# An antibody meets a cyanovirin-N domain

The starting design is an antibody Fv set against a cyanovirin-N domain-containing protein from an unclassified Rotaria.

Target: MSGFDRSSRDISLNGTILRATCKQADGTTDSHATLDLNSCIANINGKLVPRSGGNFAASCSQIRLHGTILSCMANGIDGNEVPAQINLSNFIANTDGELVPSE

Starting design: VH: QVQLVQSGSELKKPGASVKVSCKASEYTSTTLVINWVKQAPGQGFEWMGWIADYGDARTYAQGFTGRFVFSLDTSVSTAYLQISSLKAEDTATYYCANFKRFAGQYWGQGTTVTVSS VL: DVVMTQTPPSLPVNPGEPASISCRSSQSLLNSNGTSLLHWYLQKPGQSPQLLIYKASNRESGVPDRFSGSGSGTDFTLKISWVEAEDVGVYFCSQTYVSPTTFGGGTKLEIK

In silico complex, binder last:
Amino acid sequence: MSGFDRSSRDISLNGTILRATCKQADGTTDSHATLDLNSCIANINGKLVPRSGGNFAASCSQIRLHGTILSCMANGIDGNEVPAQINLSNFIANTDGELVPSE
Amino acid sequence: QVQLVQSGSELKKPGASVKVSCKASEYTSTTLVINWVKQAPGQGFEWMGWIADYGDARTYAQGFTGRFVFSLDTSVSTAYLQISSLKAEDTATYYCANFKRFAGQYWGQGTTVTVSS
Amino acid sequence: DVVMTQTPPSLPVNPGEPASISCRSSQSLLNSNGTSLLHWYLQKPGQSPQLLIYKASNRESGVPDRFSGSGSGTDFTLKISWVEAEDVGVYFCSQTYVSPTTFGGGTKLEIK
């Protein structure tokens, strides 16, 4: 279900927009898919969690993607910034050429 | 309020090592994050990365992944930058900084390392 | 990496005159809340950098109200409504939206 990276390549991040070349269900056709990670990740007190409409980047800086690991400096309790990360492969799937998050 | 106090400036020969300290006064160890920034003579700033006492996390900017090592001693709230195998191009002032509200709010006074034969 | 371009590189000014410094980023620094993660610093001669303006337009505590920041996205301006001798130094913009954090090349403000 998740694990979009098993059937996708050219994975990158522009700001908060995840981009990937995903194989469609036919196994041969490629789609250039995008997903705004603000739509599916929240920062809860310095921890990144999957959440519809979570808008994580409003309280994060130094946003970076390495492989499938999204990382940033996130506002925690009392406004202090802490390092935070989340593995996109754990909750984002390639569904017929589309990047689809789950909660 | 946080104060960052760095160790004194150093004159070194090529091939030597240096260890710069950055002590955070009035800072709790639970969320200490120290950014390191290089300023070569007459130049602008180059971000080197950060180290945190949270999960022993650290990140090095590209170009600082070799001879540069960050460390942290939480018992004395002190971060360290170690540069090994010093080269002339390492001649610079090195700053530690703590970021608040996504900006570099607190800076150490800088430590000038001069590498000369 | 996000490239930060500052103009002018040098700014000679008479005391009491206004000053304006431009900073342009190679990509948008605007986050989803409409906040731009662009900051301004002053490095006075022989000193470390000090934060003047954070998030494009917010004046840091203790910074005189003659300093103001404006702009959004990719184009930003620092204004000094009247320059005083203590304002001499190099001004830098910096972005912290994406890693690595990057800085502009600086603007040296001098008294004529």
């Amino acid at each position: 279900m998740s694990g979009f990276d098993r059937s996708s390549r050219d994975i990158s991040l522009n700001g908060t927009i995840l981009r990937a070349t995903c194989k469609q269900a036919d196994g041969t056709t490629d789609s250039h898919a995008t997903l705004d990670l603000n739509s599916c990740i929240a920062n809860i007190n310095g921890k990144l969690v999957p959440r519809s409409g979570g808008n994580f980047a409003a309280s994060c800086s130094q946003i970076r993607l390495h492989g499938t690991i999204l990382s940033c400096m996130a506002n925690g309790i009392d406004g202090n910034e802490v390092p935070a990360q989340i593995n996109l492969s754990n909750f984002i799937a390639n569904t017929d050429g589309e990047l689809v998050p789950s909660e | 309020q946080v104060q960052l106090v760095q160790s004194g400036s150093e004159l070194k020969k090529p091939g030597a090592s240096v260890k710069v300290s950055c002590k955070a006064s009035e800072y709790t160890s639970t969320t200490l994050v120290i950014n390191w920034v290089k300023q070569a003579p007459g130049q602008g700033f180059e971000w080197m990365g950060w180290i945190a006492d949270y999960g022993d996390a650290r990140t090095y900017a590209q170009g600082f992944t070799g001879r540069f090592v960050f460390s942290l001693d939480t018992s004395v709230s002190t971060a360290y930058l170690q540069i090994s195998s010093l080269k002339a191009e390492d001649t610079a002032t090195y700053y530690c900084a703590n970021f608040k509200r996504f900006a570099g709010q607190y800076w150490g006074q800088g430590t000038t390392v001069t590498v000369s034969s | 990496d996000v490239v930060m371009t500052q103009t002018p590189p040098s700014l000679p000014v008479n005391p009491g005159e206004p000053a304006s410094i431009s900073c342009r980023s190679s990509q948008s620094l605007l986050n989803s809340n409409g906040t731009s993660l662009l900051h301004w610093y002053l490095q006075k001669p022989g000193q470390s950098p000090q934060l003047l303006i954070y998030k494009a337009s917010n004046r840091e505590s203790g910074v005189p109200d003659r300093f103001s920041g404006s702009g959004s996205g990719t184009d930003f301006t620092l204004k000094i409504s009247w320059v005083e001798a203590e304002d001499v130094g190099v001004y830098f913009c910096s972005q912290t939206y994406v890693s690595p954090t990057t800085f502009g090349g600086g603007t040296k403000l001098e008294i004529k």

All structures and binding outcomes here are computed, with none measured experimentally. Numbering is sequential along each chain, and residues without a heavy-chain or light-chain label are the target's.

The heavy chain covers a hydrophobic patch formed by Met73, Val82 and Pro83, while heavy-chain Phe102 nestles among Ser59, Cys60, Ser61, Asn75 and Glu81. On the light-chain side, the CDR-L3 loop pairs backbones with Gln62 and Ile63, and CDR-L1 rests on a short helix at Ala58. Each candidate is built from and compared with the reference, the best design so far.

## Heavy-chain threonine 31 to valine and alanine 57 to methionine

Q: What do greasier side chains do in CDR-H1 and CDR-H2?

A: Predicted binding improves, making this the reference. Valine keeps threonine's contact with Val82, while methionine extends alanine's Pro83 contact to Gln85. Both plausibly suit this largely nonpolar strand.

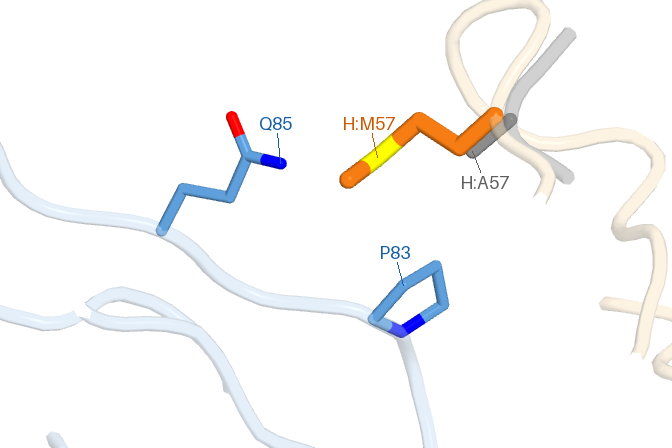
Heavy-chain alanine 57 to methionine beside Pro83 and Gln85, with the old side chain gray, the new orange and target residues blue. These views use one predicted model apiece and draw its polar contacts as dashes; the text goes by what most predictions agree on, which may be fewer bonds.

## Heavy-chain serine 29 to threonine, light-chain threonine 101 to serine

Q: Do single methyl groups matter?

A: The pair is predicted to weaken binding and is dropped. Heavy-chain position 29 trades a hydrogen bond to Asn80 for packing, and light-chain position 101 loses its faint touch on Gln62.

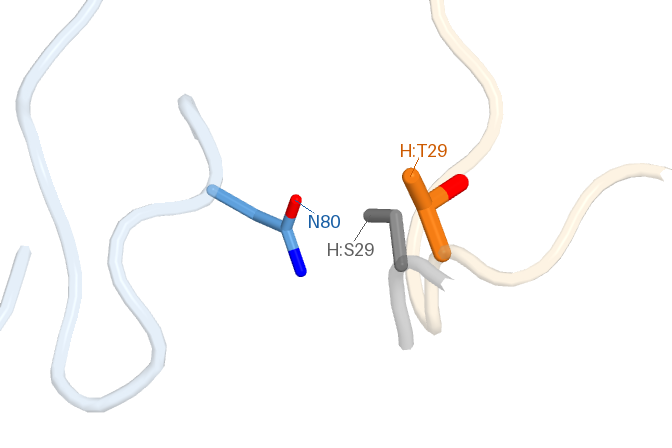
Heavy-chain serine 29 to threonine beside Asn80.

## Heavy-chain glutamine 105 to alanine, light-chain valine 98 to glutamine

Q: What happens at the fringe?

A: Predicted binding is improved, and both replacements carry forward. Heavy-chain position 105 has no stable contact either way. Light-chain Gln98 grazes Gln62 and Ile63 as valine does, plus Asn14 and Gly15. Such faint contacts leave the gain unexplained.

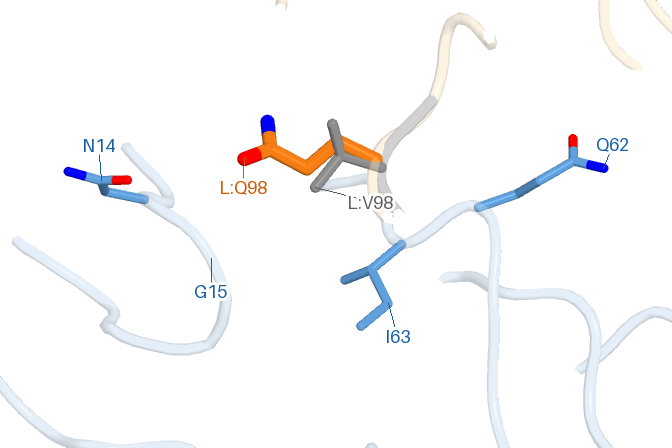
Light-chain valine 98 to glutamine near Asn14, Gly15, Gln62 and Ile63.

## Heavy-chain serine 29 to phenylalanine, light-chain serine 99 to isoleucine

Q: How do hydrophobic residues compare with these serines?

A: Predicted binding falls sharply, so the reference stands. Phenylalanine rests on Asn80, which serine only brushes, and isoleucine retains serine's contacts with Gln62, Ile63 and Arg64. Heavy-chain Arg101 loses its backbone hydrogen bond to Glu81, but contacts hardly explain so large a drop.

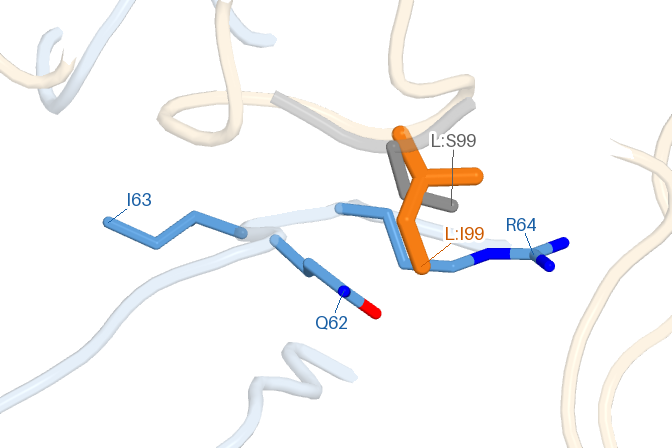
Light-chain serine 99 to isoleucine beside Gln62, Ile63 and Arg64.

## Light-chain tyrosine 97 to tryptophan and glutamine 98 to leucine

Q: What does a more hydrophobic CDR-L3 do?

A: Predicted binding is essentially unchanged, and the reference stays. Tryptophan preserves tyrosine's backbone bonds and Ile63 packing while adding Thr16 and Ala57, suggesting another aromatic fits. Leucine remains peripheral, and light-chain Asn33 loses its bond to Ala58.

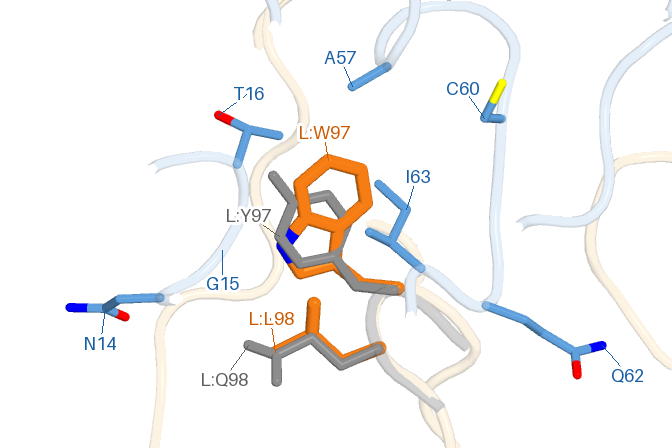
Light-chain tyrosine 97 to tryptophan and glutamine 98 to leucine near Thr16, Ala57 and Ile63.

## Light-chain tyrosine 97 to leucine and serine 99 to isoleucine

Q: How does this loop take aliphatic side chains?

A: Predicted binding is greatly reduced, and neither is kept. Tyrosine's packing on Ile63 disappears, as do both positions' backbone bonds to it. New hydrogen bonds elsewhere apparently cannot compensate.

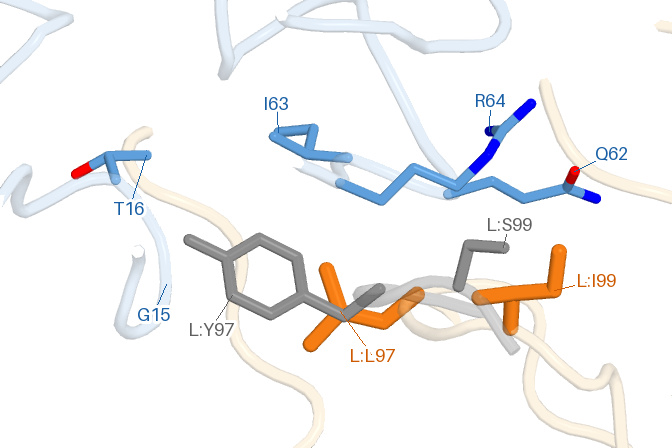
Light-chain tyrosine 97 to leucine and serine 99 to isoleucine beside Gln62, Ile63 and Arg64.

## Heavy-chain valine 31 to serine, light-chain threonine 101 to lysine

Q: What comes of adding polarity and charge?

A: The candidate is predicted to bind more weakly and is set aside. Lysine swaps a faint Gln62 contact for a salt bridge with Glu81, but heavy-chain Arg101 and Phe102 lose their backbone bonds to that glutamate. Serine exchanges valine's Val82 packing for a backbone bond to Asn80.

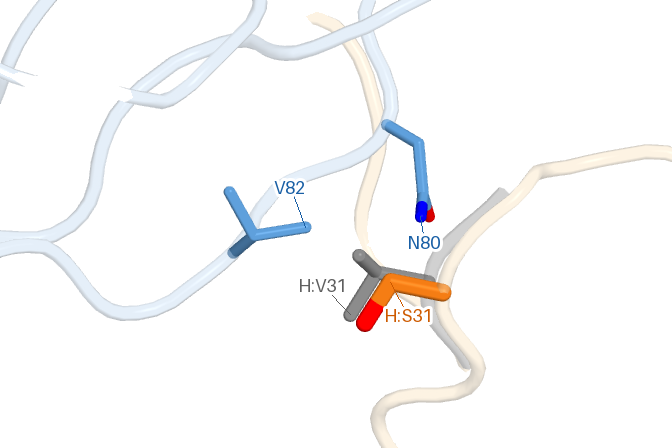
Heavy-chain valine 31 to serine near Asn80 and Val82, with the old binder overlaid on the new pose.

## Heavy-chain methionine 57 to glutamate, light-chain serine 99 to isoleucine

Q: What if an acid accompanies isoleucine?

A: Predicted binding drops steeply, leaving the reference in place. There, methionine contacts Pro83 and Gln85, and serine holds Gln62 through Arg64. The candidate cannot be positioned reliably, so its contacts are unknown.

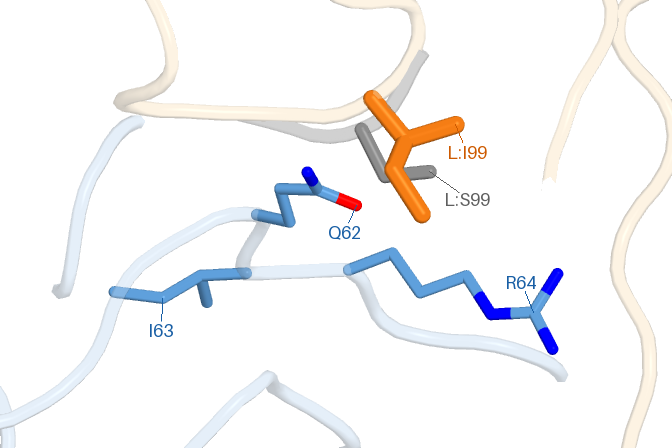
Light-chain serine 99 to isoleucine with Gln62, Ile63 and Arg64.

## Heavy-chain tyrosine 54 to lysine and phenylalanine 99 to threonine

Q: How do polar residues compare with these aromatics?

A: They are predicted to strengthen binding and join the reference. Lysine keeps tyrosine's Pro83 packing and hydrogen-bonds to that proline's backbone. Threonine bonds to Glu81, which phenylalanine only skims, and light-chain Asn31 gains a bond to Cys60. Supplying donors to these acceptors probably helps.

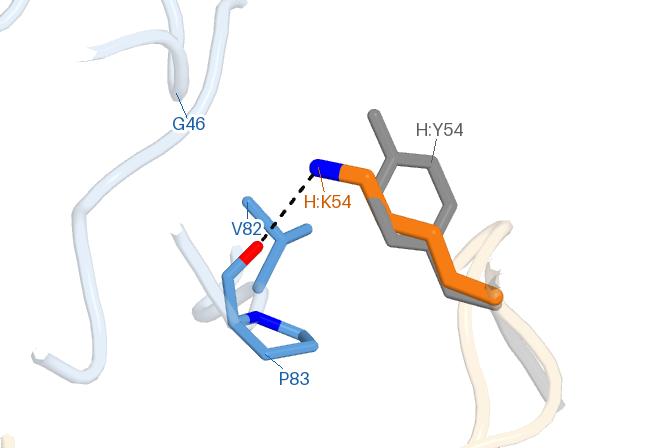
Heavy-chain tyrosine 54 to lysine near Gly46, Val82 and Pro83.

## Heavy-chain valine 31 to tyrosine, light-chain tyrosine 97 to threonine

Q: What if one chain gains a ring and the other loses one?

A: Predicted binding is reduced, and the reference holds. Heavy-chain position 31 still contacts Val82. Threonine keeps the backbone bonds but lacks the ring's Ile63 packing, and light-chain Asn31 loses its Cys60 bond.

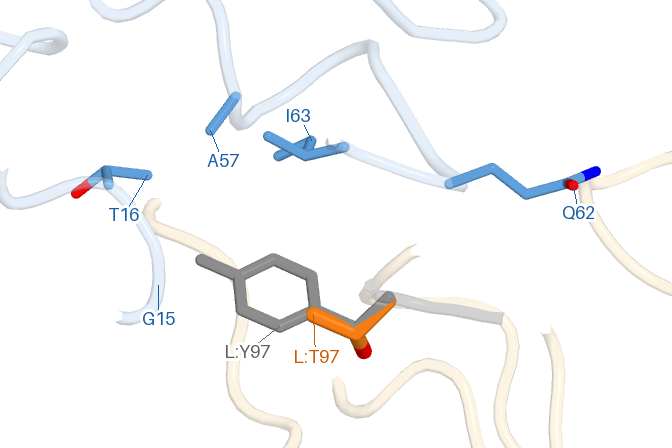
Light-chain tyrosine 97 to threonine beside Gln62 and Ile63.

## Light-chain glutamine 98 to tyrosine and serine 99 to valine

Q: How does CDR-L3 respond to extra bulk?

A: A large loss in predicted binding rules this candidate out. Tyrosine grazes only Gln62. Valine packs where serine does but loses the Ile63 backbone bond, perhaps because branching near the backbone disturbs the pairing.

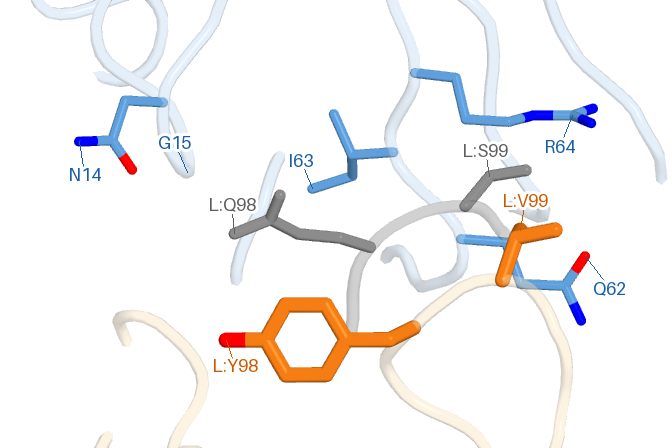
Light-chain glutamine 98 to tyrosine and serine 99 to valine near Gln62, Ile63 and Arg64.

## Heavy-chain arginine 101 to lysine, light-chain asparagine 31 to leucine

Q: What follows from keeping charge at one site and size at another?

A: Predicted binding weakens, so both are discarded. Lysine preserves the backbone bond to Glu81. Leucine, lacking an amide, cannot reproduce asparagine's hydrogen bonds to the backbones of Ala57, Ala58 and Cys60, the likelier cost.

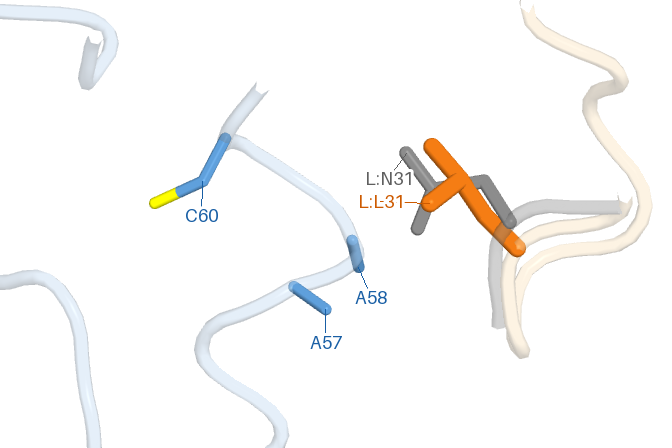
Light-chain asparagine 31 to leucine beside Ala57, Ala58 and Cys60.

## Light-chain threonine 96 to isoleucine and tyrosine 97 to asparagine

Q: What if hydrophobic bulk shifts one position?

A: Predicted binding is much weaker, and the reference remains. Both retain their backbone bonds and isoleucine adds Ser61 packing, but the ring's Ile63 contact vanishes. Heavy-chain Met57 also releases Gln85, and heavy-chain Thr99 loses its Glu81 bond.

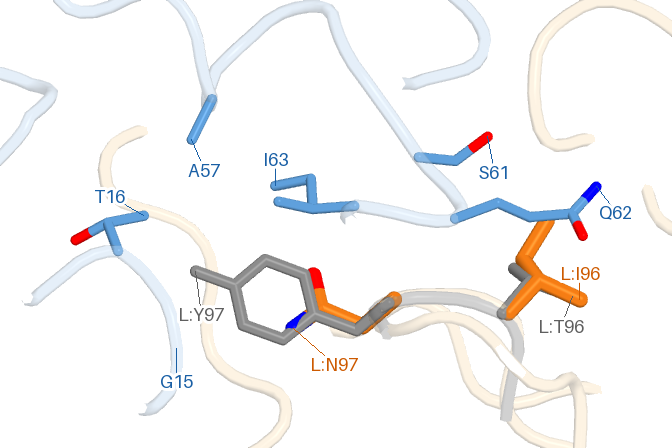
Light-chain threonine 96 to isoleucine and tyrosine 97 to asparagine near Ser61, Gln62 and Ile63.

## Light-chain asparagine 31 to phenylalanine and threonine 96 to aspartate

Q: How do a ring and an acid fare?

A: They are predicted to weaken binding severely and go no further. Aspartate keeps the Gln62 backbone bond. Phenylalanine forfeits asparagine's hydrogen bonds, and light-chain Ser32 and Asn33 lose theirs to Ala58, suggesting that CDR-L1 loosens from the helix.

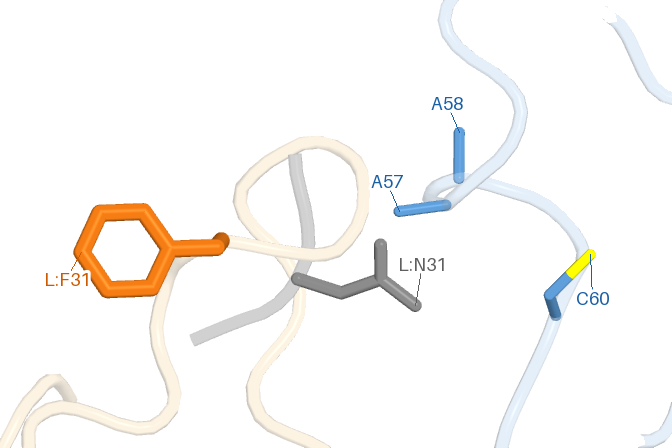
Light-chain asparagine 31 to phenylalanine with Ala57, Ala58 and Cys60.

## Heavy-chain valine 33 to tyrosine, light-chain tyrosine 97 to serine

Q: What about a ring at Met73 instead of Ile63?

A: Predicted binding declines, and neither replacement stays. The new tyrosine contacts Met73 as valine does. Serine keeps the backbone pairing without the Ile63 packing, and CDR-L1 sheds bonds to Ala58 and Cys60.

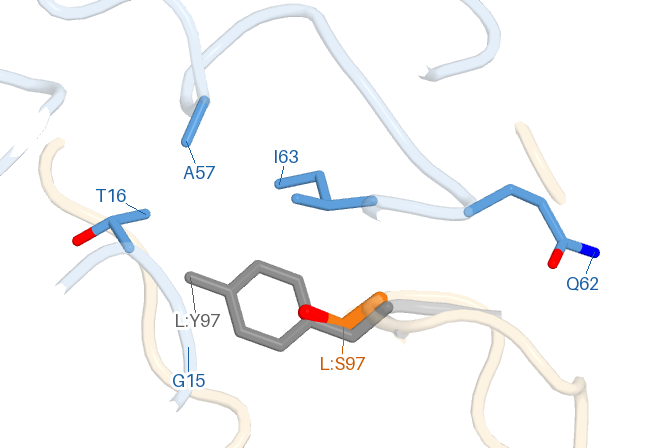
Light-chain tyrosine 97 to serine beside Gln62 and Ile63.

## Light-chain tyrosine 97 to leucine and glutamine 98 to aspartate

Q: How does leucine do with an acidic neighbor?

A: Predicted binding falls far below that of the reference, which stays. Aspartate gains a backbone bond to Gln62, but leucine again loses both packing and backbone bonding with Ile63. Hydrophobicity alone seems insufficient here.

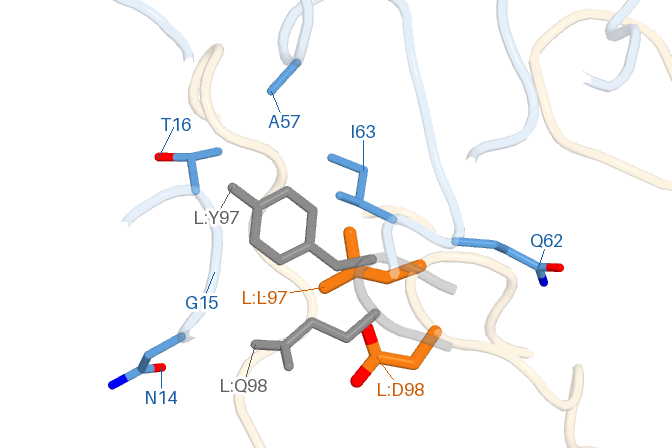
Light-chain tyrosine 97 to leucine and glutamine 98 to aspartate near Gln62 and Ile63.

## Heavy-chain arginine 101 to glutamate, light-chain serine 99 to asparagine

Q: What do a charge reversal and an amide bring?

A: They reduce predicted binding and are not adopted. Glutamate keeps the backbone bond to Glu81, and asparagine keeps serine's hold on Gln62 through Arg64. The contacts offer no clear cause, though the two glutamates may repel.

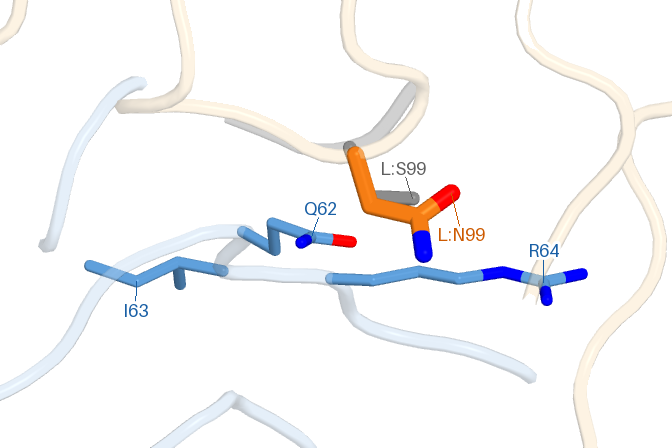
Light-chain serine 99 to asparagine beside Gln62, Ile63 and Arg64.

## What this target wants

The best design is: VH: QVQLVQSGSELKKPGASVKVSCKASEYTSTVLVINWVKQAPGQGFEWMGWIADKGDMRTYAQGFTGRFVFSLDTSVSTAYLQISSLKAEDTATYYCANTKRFAGAYWGQGTTVTVSS VL: DVVMTQTPPSLPVNPGEPASISCRSSQSLLNSNGTSLLHWYLQKPGQSPQLLIYKASNRESGVPDRFSGSGSGTDFTLKISWVEAEDVGVYFCSQTYQSPTTFGGGTKLEIK

It combines heavy-chain Val31, Lys54, Met57, Thr99 and Ala105 with light-chain Gln98, and its predicted binding is far better than the starting design's. Replacements always come in pairs, so individual contributions remain inferences.

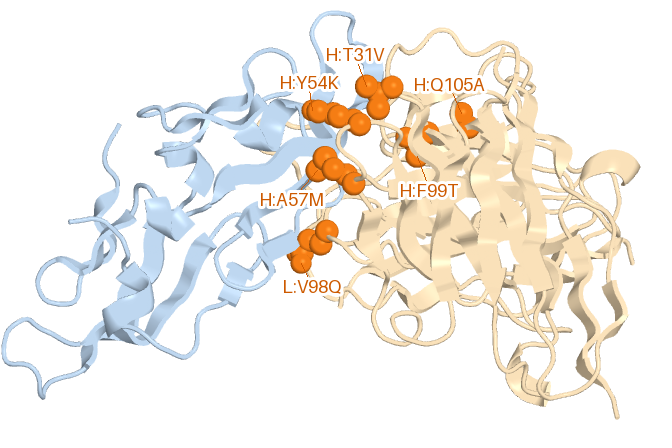
The final complex, with the target pale blue, the binder pale orange and side chains that differ from the start as orange spheres.

On the heavy chain, the predictions favor nonpolar cover for Met73, Val82 and Pro83, supplied by heavy-chain Val31, Val33, Trp50 and Met57. They also favor hydrogen-bond donors at heavy-chain positions 54 and 99, facing Pro83's backbone and Glu81. Heavy-chain Phe102 makes broad contact, though no candidate replaces it.

On the light chain, they favor an amide at position 31 for the target's backbone around Ala58, an aromatic at 97 for Ile63, and a small serine at 99 where the backbones pair. They disfavor hydrophobic residues at light-chain 31, losing the ring at light-chain 97, and enlarging light-chain 99, especially to valine or isoleucine.